# Nanobody variants against a Vibrio YqcC-like protein

The surface this nanobody covers on its target, a YqcC-like domain-containing protein from Vibrio, combines a small helix flanked by loops, a helical face with an arginine among nonpolar side chains, and a neighboring hydrophobic patch. All structures and binding effects described here come from computation, and none is an experimental finding.

Target sequence: MSRTLQLHCVLQQLEAELRRCQLWQSQPPSAQALSSQEPFAIDTLAPHEWLQWVFMPRMLALIEAEAPLPRGFALTPYFEEVWKDTPSHQPLLVLVMDIDRVCA

Starting nanobody sequence: EVQLVESGGGLVQPGGSLRLSCAASGFIFVISLMSWVRQAPGKGLEWIGTIYIYGYVEYNPSLKSLVTISRDNSKNTLYLQMNSLRAEDTATYYCAANAFDGGSIFGSSEEYWGQGTTVTVSS

This is the structural model for those sequences.
């Protein structure tokens, strides 16, 4: 299975898990919030909002455009820290780890 | 080098329509937020709207009925359609981008602006 196909599969699982946890939103954040110049938009977005409205759309747009996927990034340290005391989000963390592995 | 080049401005009669284009290069267009902003003579900047990477557009509520923003990712081009133009729509129109160069998809972006294209609405 290609890296692109693997990433697409993990992103579908991530959407399903965000919906199961009732974290999937129907209304996007404001353009101002999405224009944050801080890493992970930590000043304007919750961690799950950054996944839904920033990371996932960017990856899906790259897949659709058949553009090179970014490699060697690490999402896990951030999500591990912000969800360390939230056991219900551990399945999401597993998927974040899978994304890091697929894009290694 | 990031470049944003607006075109399509000019003289138009009141009630007319005009489509502006912004040709983009030097960054990854498909993952960038793109915006239109205008500045009437002697006034400050007025945000028109922002198109998200998946096509959703957030508009300035006061302009929402007058304008349509779209993008063509295959041509790296942003568009602004303006209808029922009035004298108060006379302004320089700017294309802006929150651009990522592909090196930091979860880090900060940089804001870039074009040089603008002038629209004059006059009889």
């Amino acid at each position: 299975m290609s890296r692109t196909l693997q990433l697409h599969c993990v992103l579908q699982q991530l959407e399903a898990e965000l919906r199961r946890c009732q974290l999937w939103q129907s209304q996007p954040p404001s353009a101002q919030a999405l224009s944050s110049q801080e890493p992970f938009a930590i000043d304007t977005l919750a961690p799950h909002e950054w996944l839904q409205w920033v990371f996932m759309p960017r990856m899906l747009a790259l897949i659709e455009a058949e553009a090179p996927l970014p490699r060697g990034f690490a999402l896990t340290p951030y999500f591990e820290e912000v969800w360390k005391d939230t056991p219900s989000h551990q399945p999401l963390l597993v998927l974040v780890m899978d994304i890091d592995r697929v894009c290694a | 080098e990031v470049q944003l080049v607006e075109s399509g401005g000019g003289l138009v009669q009141p009630g007319g329509s005009l489509r502006l284009s912004c040709a983009a290069s030097g960054f990854i267009f498909v993952i960038s937020l793109m915006s239109w902003v205008r500045q009437a003579p002697g006034k400050g900047l007025e945000w028109i709207g922002t198109i998200y990477i998946y096509g959703y557009v957030e508009y300035n509520p006061s302009l929402k009925s007058l304008v349509t923003i779209s993008r063509d990712n295959s041509k790296n081009t942003l568009y602004l359609q303006m209808n029922s133009l009035r004298a108060e729509d006379t302004a320089t129109y700017y294309c802006a981008a929150n651009a990522f160069d592909g090196g930091s998809i979860f880090g900060s972006s940089e804001e870039y602006w074009g040089q603008g294209t002038t629209v004059t609405v006059s009889s």

Residues are numbered sequentially along each chain, without an antibody numbering scheme. Each variant makes one replacement in the binder and is compared with the baseline, the best design up to that point.

## 1. Ile53 to Arg

Ile53 in CDR2 rests against target Pro57 and Arg58. How would Arg here change the binder's engagement with the target?

Result: It is predicted to weaken engagement, so the baseline stays. No reliable bound arrangement emerges. A long, charged side chain probably suits this helical surface less well than a compact, nonpolar one.

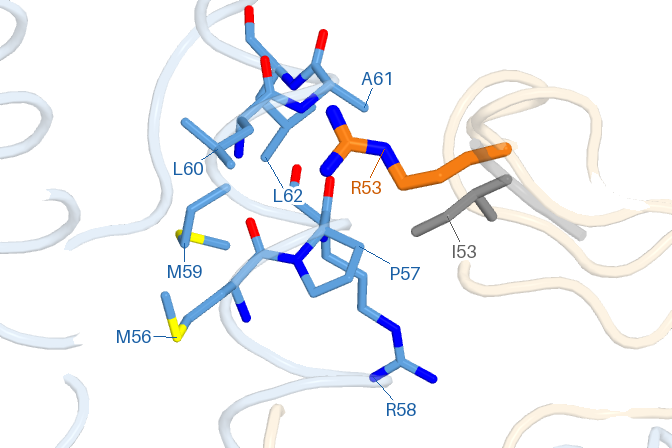
Ile53 (gray) to Arg (orange), laid onto the earlier design's pose, with target residues including Pro57, Arg58 and Ala61 in blue. These views use one predicted model apiece and draw its polar contacts as dashes; the text goes by what most predictions agree on, which may be fewer bonds.

## 2. Gly102 to Phe

Gly102 in CDR3 has no consistent contact with the target. Would Phe hurt how the binder sticks?

Result: No, the prediction is for no real effect, and Gly102 stays. The ring reaches target Pro68 and Pro70, but added contact alone does not make a better design.

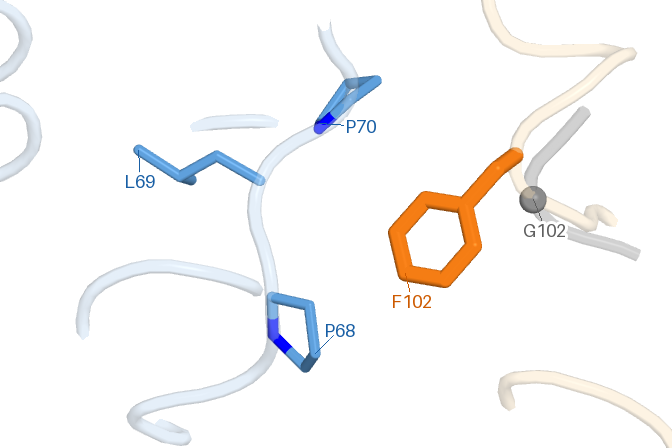
Gly102 to Phe, with target Pro68, Leu69 and Pro70.

## 3. Asn98 to Asp

Asn98 in CDR3 lies against target Ser35 and hydrogen-bonds to it. Is the Asp variant at least as good as the baseline?

Result: No, it is predicted to fall short and is set aside. Its placement is uncertain. Asp keeps the shape but trades a hydrogen-bond donor for a negative charge, which may be costly to bury.

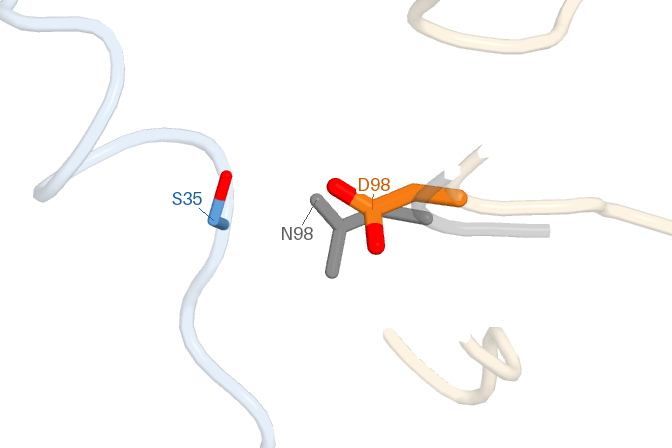
Asn98 to Asp, with target Ser35.

## 4. Ser108 to Gly

Ser108 in CDR3 sits against target Gln37. How would Gly change engagement?

Result: It strengthens predicted engagement, and Gly108 joins the baseline. Gly only grazes the target loop from Ser36 to Pro39, but neighboring binder Ser109 gains a backbone-to-backbone hydrogen bond with target Ser36. Removing the side chain may give the two loops the room or flexibility to pair.

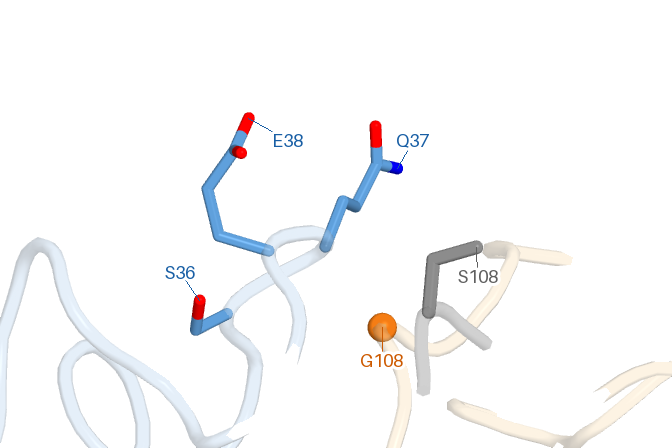
Ser108 to Gly, with target Ser36, Gln37 and Glu38.

## 5. Ile53 to Val

Binder Ile53 contacts target Pro57 and Arg58. Would shortening it to Val hurt binding?

Result: Yes, it is predicted to hurt badly, so Ile53 stays. The binder cannot be placed with confidence. Val is also nonpolar and branched, which suggests that the exact reach of Ile matters, though the contacts do not explain so large a loss.

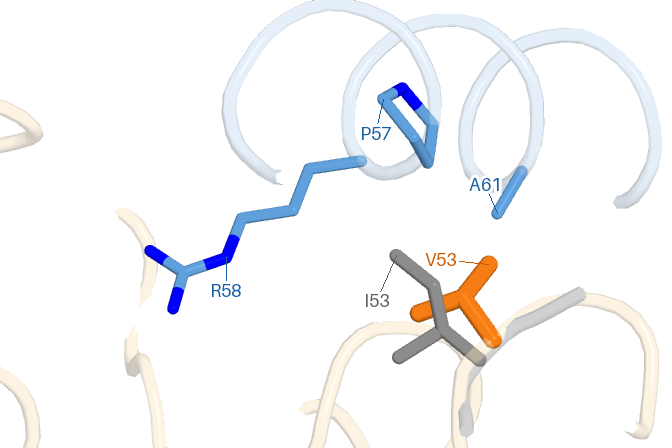
Ile53 to Val, with target Pro57, Arg58 and Ala61.

## 6. Gly108 to Met

Binder Gly108 skims the target loop from Ser36 to Pro39. Does a Met variant measure up to the baseline?

Result: No, it falls far short in the prediction and is dropped. There is no dependable structure to inspect, but a long side chain could push the two loops apart.

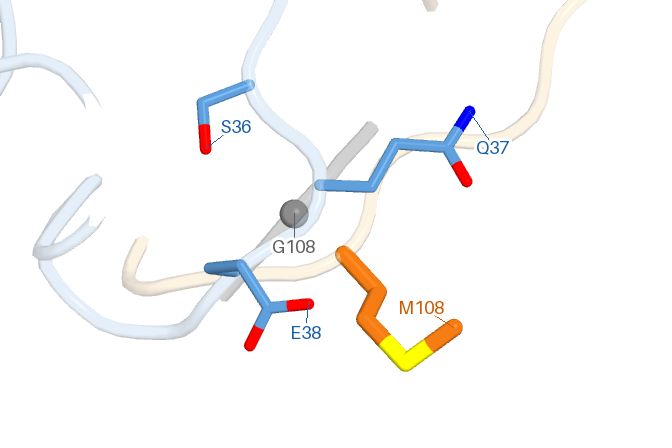
Gly108 to Met, with target Ser36, Gln37 and Glu38.

## 7. Gly108 to Glu

The target loop that binder Gly108 brushes includes Gln37 and Glu38. What would Glu at this binder position do to engagement?

Result: It greatly weakens modelled engagement, leaving no convincing complex, and Gly108 stays. Repulsion from target Glu38 may contribute, but since neutral Met also fares badly, bulk or lost backbone freedom is the likelier cause.

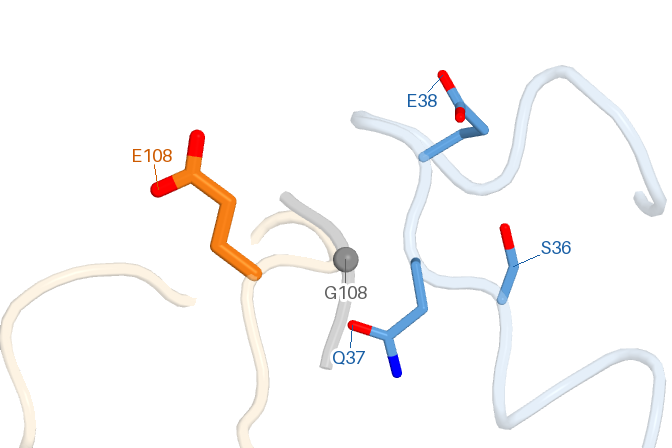
Gly108 to Glu, with target Ser36, Gln37 and Glu38.

## 8. Glu111 to Ser

Glu111 in CDR3 makes only glancing contact with target Gln37. Would Ser hurt the binder's hold?

Result: Yes, a large loss is predicted, and Glu111 is retained. The binding position becomes unclear. So faint a contact does not explain this; Glu111 may help shape CDR3.

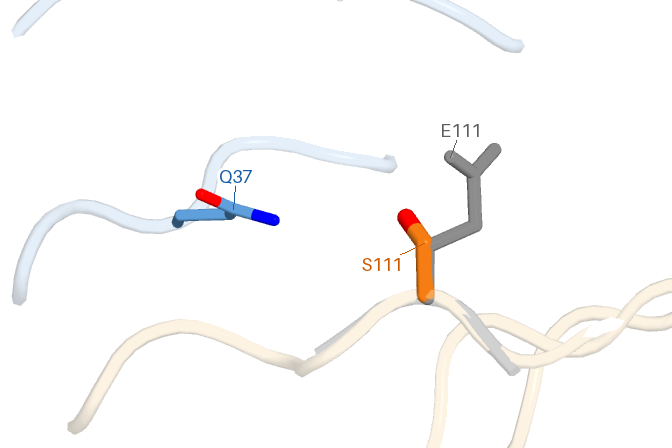
Glu111 to Ser, with target Gln37.

## 9. Glu58 to Ile

Glu58 in CDR2 hydrogen-bonds to the backbone of target Ala31. Does the Ile variant clear the bar set by the baseline?

Result: No, it is computed to fall far below it, and Glu58 stays. No trustworthy arrangement is found. An Ile side chain cannot form hydrogen bonds, so the binder probably loses an anchor.

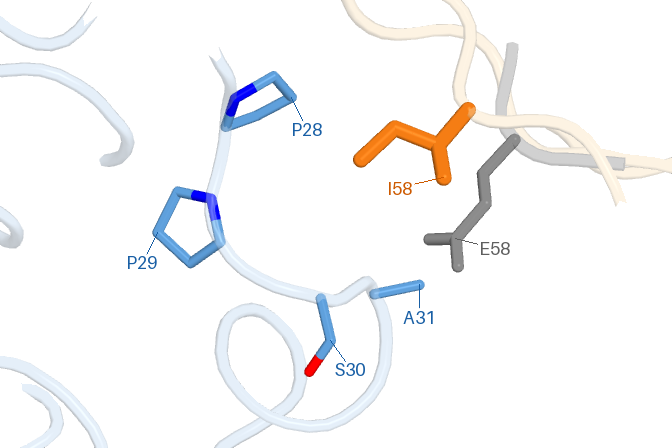
Glu58 to Ile, with target Pro28, Pro29, Ser30 and Ala31.

## 10. Val30 to Phe

Val30 in CDR1 lightly touches target Ala61 and Leu62. How would Phe alter engagement?

Result: It is expected to weaken engagement sharply, and Val30 stays. The variant has no well-defined position on the target. The gap beside this helix may be too narrow for an aromatic ring.

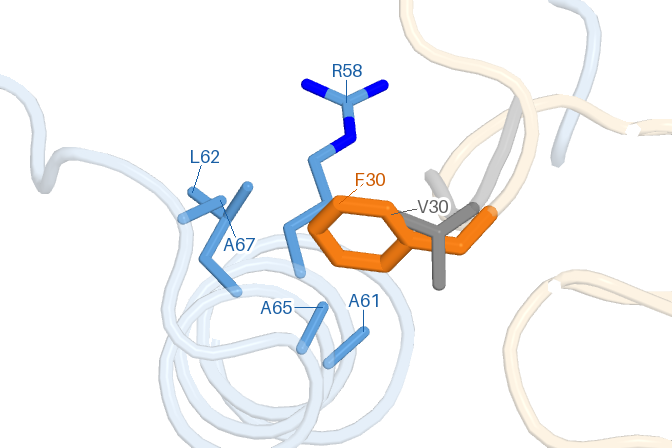
Val30 to Phe, laid onto the earlier design's pose, with target residues including Ala61, Leu62 and Ala65.

## 11. Phe106 to Met

Phe106 in CDR3 packs among target Trp50, Phe55, Phe73 and Leu75, and its backbone hydrogen-bonds to that of target Phe40. Would Met hurt binding?

Result: No, it is actually predicted to help, and Met106 is carried forward. It keeps the backbone bond and lies against target Phe40, Ala74 and Leu75, while binder Ile105 gains contact with target Arg58. A flexible nonpolar chain may follow this hydrophobic patch better than a rigid ring.

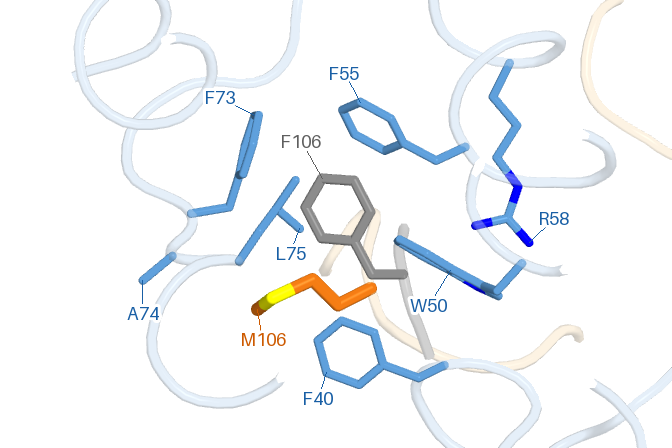
Phe106 to Met, with target residues including Phe40, Trp50, Phe73, Ala74 and Leu75.

## 12. Leu33 to Gln

Leu33 in CDR1 rests on target Leu34. Is the Gln variant at least a match for the baseline?

Result: No, it is predicted to be far worse, so Leu33 stays. The complex is too uncertain to describe. A polar amide is probably a poor substitute in a hydrophobic contact between leucines.

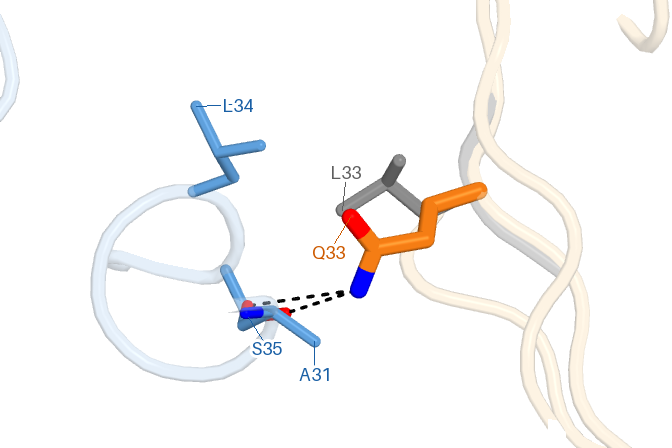
Leu33 to Gln, with target Ala31, Leu34 and Ser35.

## 13. Phe100 to Pro

Phe100 in CDR3 leans on target Arg58. How would Pro change engagement?

Result: It strengthens computed engagement, and Pro100 enters the baseline. Pro still touches target Arg58, and binder Val30 gains contact with target Ala65. Binder Met106 loses its contact with target Ala74, however, and binder Ser109 loses side-chain hydrogen bonds to the target backbone at Ser35 and Ser36. Proline may outweigh these losses by holding CDR3 in a suitable shape.

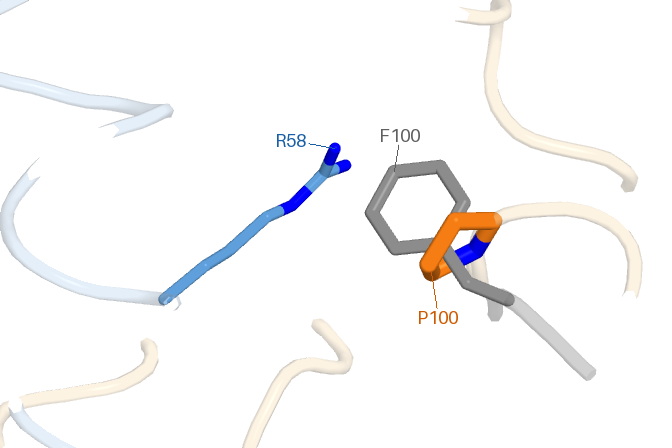
Phe100 to Pro, with target Arg58.

## 14. Ile105 to Arg

Ile105 in CDR3 contacts target Arg58, Pro70 and Phe73, and its backbone hydrogen-bonds to that arginine. Would replacing it with Arg hurt how the binder sticks?

Result: Yes, it is predicted to hurt, and Ile105 stays. The new Arg finds no stable contact, and binder Met106 loses both its packing and its backbone bond with target Phe40. Binder Ser109 now bonds to the backbone of target Ser36 through its side chain instead of its backbone. A positive charge in a nonpolar patch beside target Arg58 probably unsettles the loop.

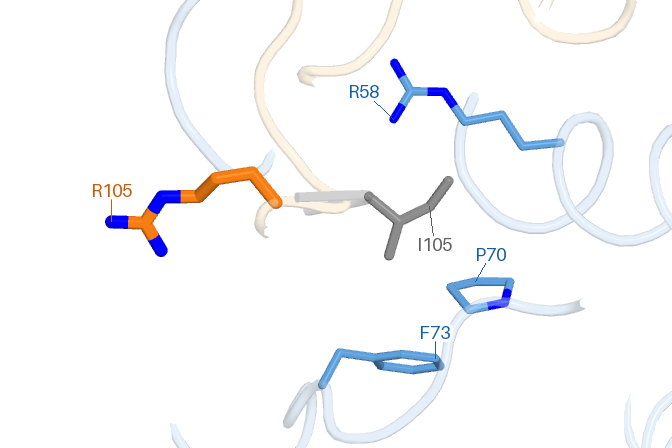
Ile105 to Arg, with target Arg58, Pro70 and Phe73.

## 15. Glu58 to Asp

Binder Glu58 forms a hydrogen bond with the backbone of target Ala31. Does the shorter Asp keep the design up to the baseline's standard?

Result: Yes, the two are about level in the prediction, so Glu58 stays. Asp makes the same bond. Set beside the Ile result, this suggests that a hydrogen-bond acceptor matters more here than side-chain length.

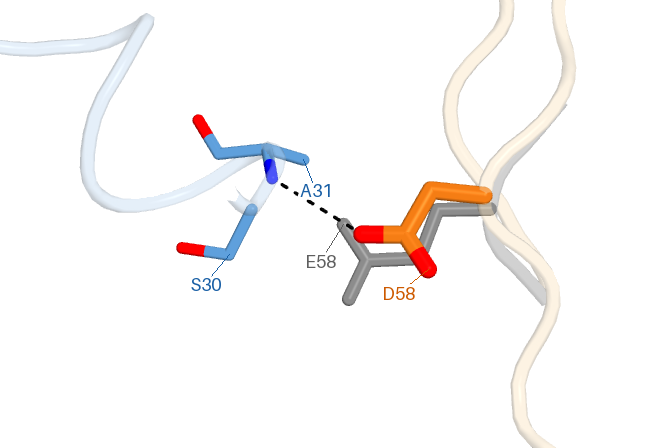
Glu58 to Asp, with target Ser30 and Ala31.

## 16. Ser109 to Asn

Ser109 in CDR3 shares a backbone-to-backbone hydrogen bond with target Ser36. What would Asn do to engagement?

Result: It is predicted to strengthen engagement, and Asn109 is carried forward. It keeps that bond, rests on target Ser35, and adds hydrogen bonds to target Arg58 and the target backbone at Leu34 and Ser36. Target Arg58 now bonds to the binder backbone at Ile31 instead of Ile105, and binder Met106 regains contact with target Ala74. The amide probably helps by bridging two parts of the site.

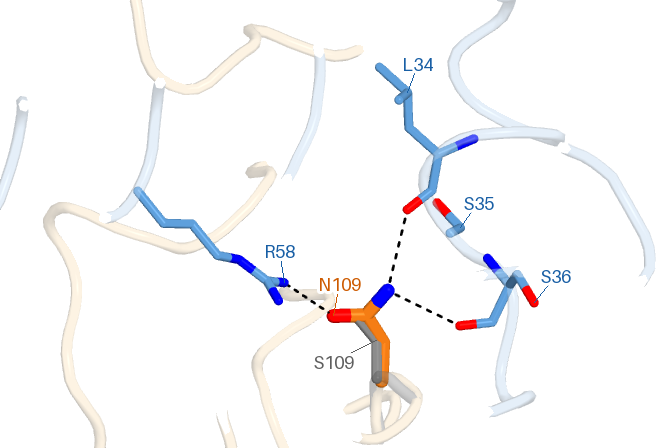
Ser109 to Asn, with target Leu34, Ser35, Ser36 and Arg58.

## 17. Asn98 to Gln

In this baseline, binder Asn98 simply rests against target Ser35. Would Gln hurt binding?

Result: No, little change is expected, and Asn98 stays. Gln touches the same serine, so there appears to be room for a longer neutral amide but no reward for it.

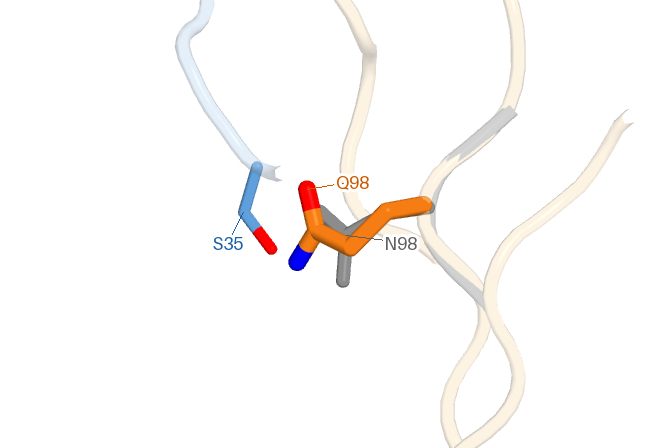
Asn98 to Gln, with target Ser35.

## 18. Asn98 to Arg

Binder Asn98 still sits against target Ser35. Does an Arg variant do at least as well as the baseline?

Result: No, it is predicted to fall short and is not kept. Arg retains the contact and hydrogen-bonds to the backbone of target Ser35, while binder Ile105 regains its backbone bond to target Arg58. These gains do not explain the decline. Since Asp also does worse, this position may disfavor charge of either sign.

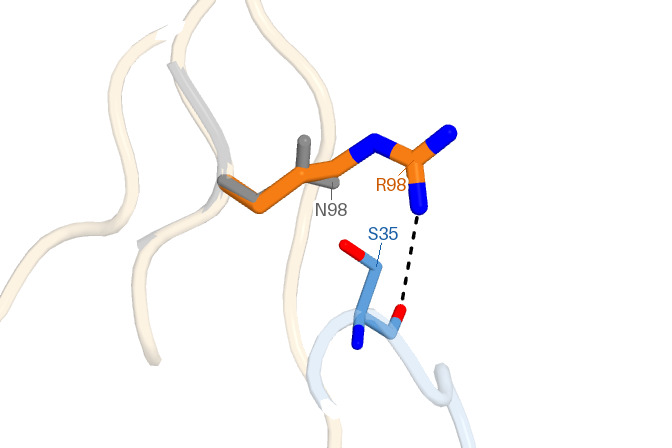
Asn98 to Arg, with target Ser35.

## 19. Pro100 to Asp

Binder Pro100 lies against target Arg58. How would Asp change engagement?

Result: It greatly weakens predicted engagement, and Pro100 stays. Despite the nearby positive charge, Asp makes no lasting target contact. The binder loses the contacts of Val30 with target Ala65 and Asn109 with target Ser35, plus the backbone bond from Ile31 to target Arg58. Hydrogen bonds gained from binder Asn98 to target Ser35 and from the binder's Ile105 backbone to target Arg58 do not compensate. Nonpolar packing and loop shape seem to count for more here than opposite charge.

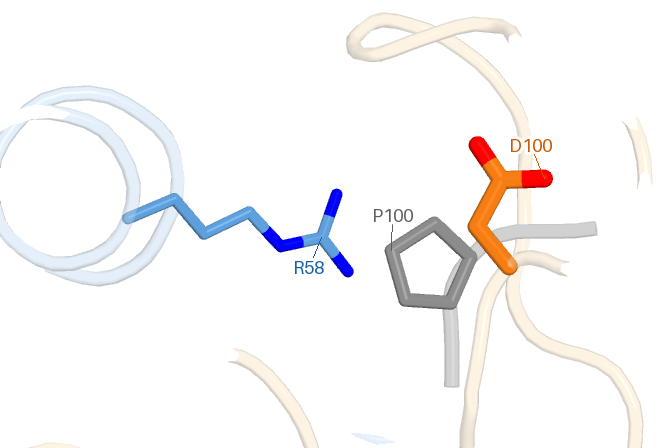
Pro100 to Asp, with target Arg58.

## Which design comes out best?

The best design combines Ser108 to Gly, Phe106 to Met, Phe100 to Pro and Ser109 to Asn, all in CDR3. It is predicted to bind far better than the start, and its interface is modelled with confidence.

Final sequence: EVQLVESGGGLVQPGGSLRLSCAASGFIFVISLMSWVRQAPGKGLEWIGTIYIYGYVEYNPSLKSLVTISRDNSKNTLYLQMNSLRAEDTATYYCAANAPDGGSIMGGNEEYWGQGTTVTVSS

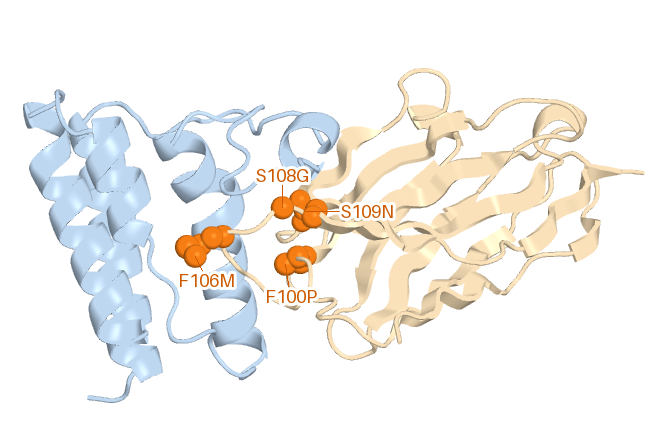
The whole final complex, with the target pale blue, the binder pale orange and side chains that differ from the start as orange spheres.

## What does this target want from a binder?

In CDR3, the predictions favor nonpolar Ile105 and flexible Met106 on the target's hydrophobic patch around Phe40, Phe73 and Leu75, with Pro100 against target Arg58. Along the target stretch from Leu34 to Pro39, they favor Gly108 for a close approach, Asn109 for hydrogen bonding, and a neutral amide, Asn or Gln, at binder position 98.

In the other loops, they favor aliphatic side chains at Val30, Leu33 and Ile53, and Glu or Asp at binder position 58 to meet the backbone of target Ala31. Binder Ile31, Thr50, Tyr52, Tyr54 and Tyr56 also carry the interface, though no variant tests them.

The predictions argue against charge at binder positions 53, 98, 100 and 105, even Asp next to the target's arginine. They also disfavor added bulk at 30 or 108, a polar residue at 33, a nonpolar one at 58, shortening Ile53, and trading Glu111 for Ser, however slight its contact looks.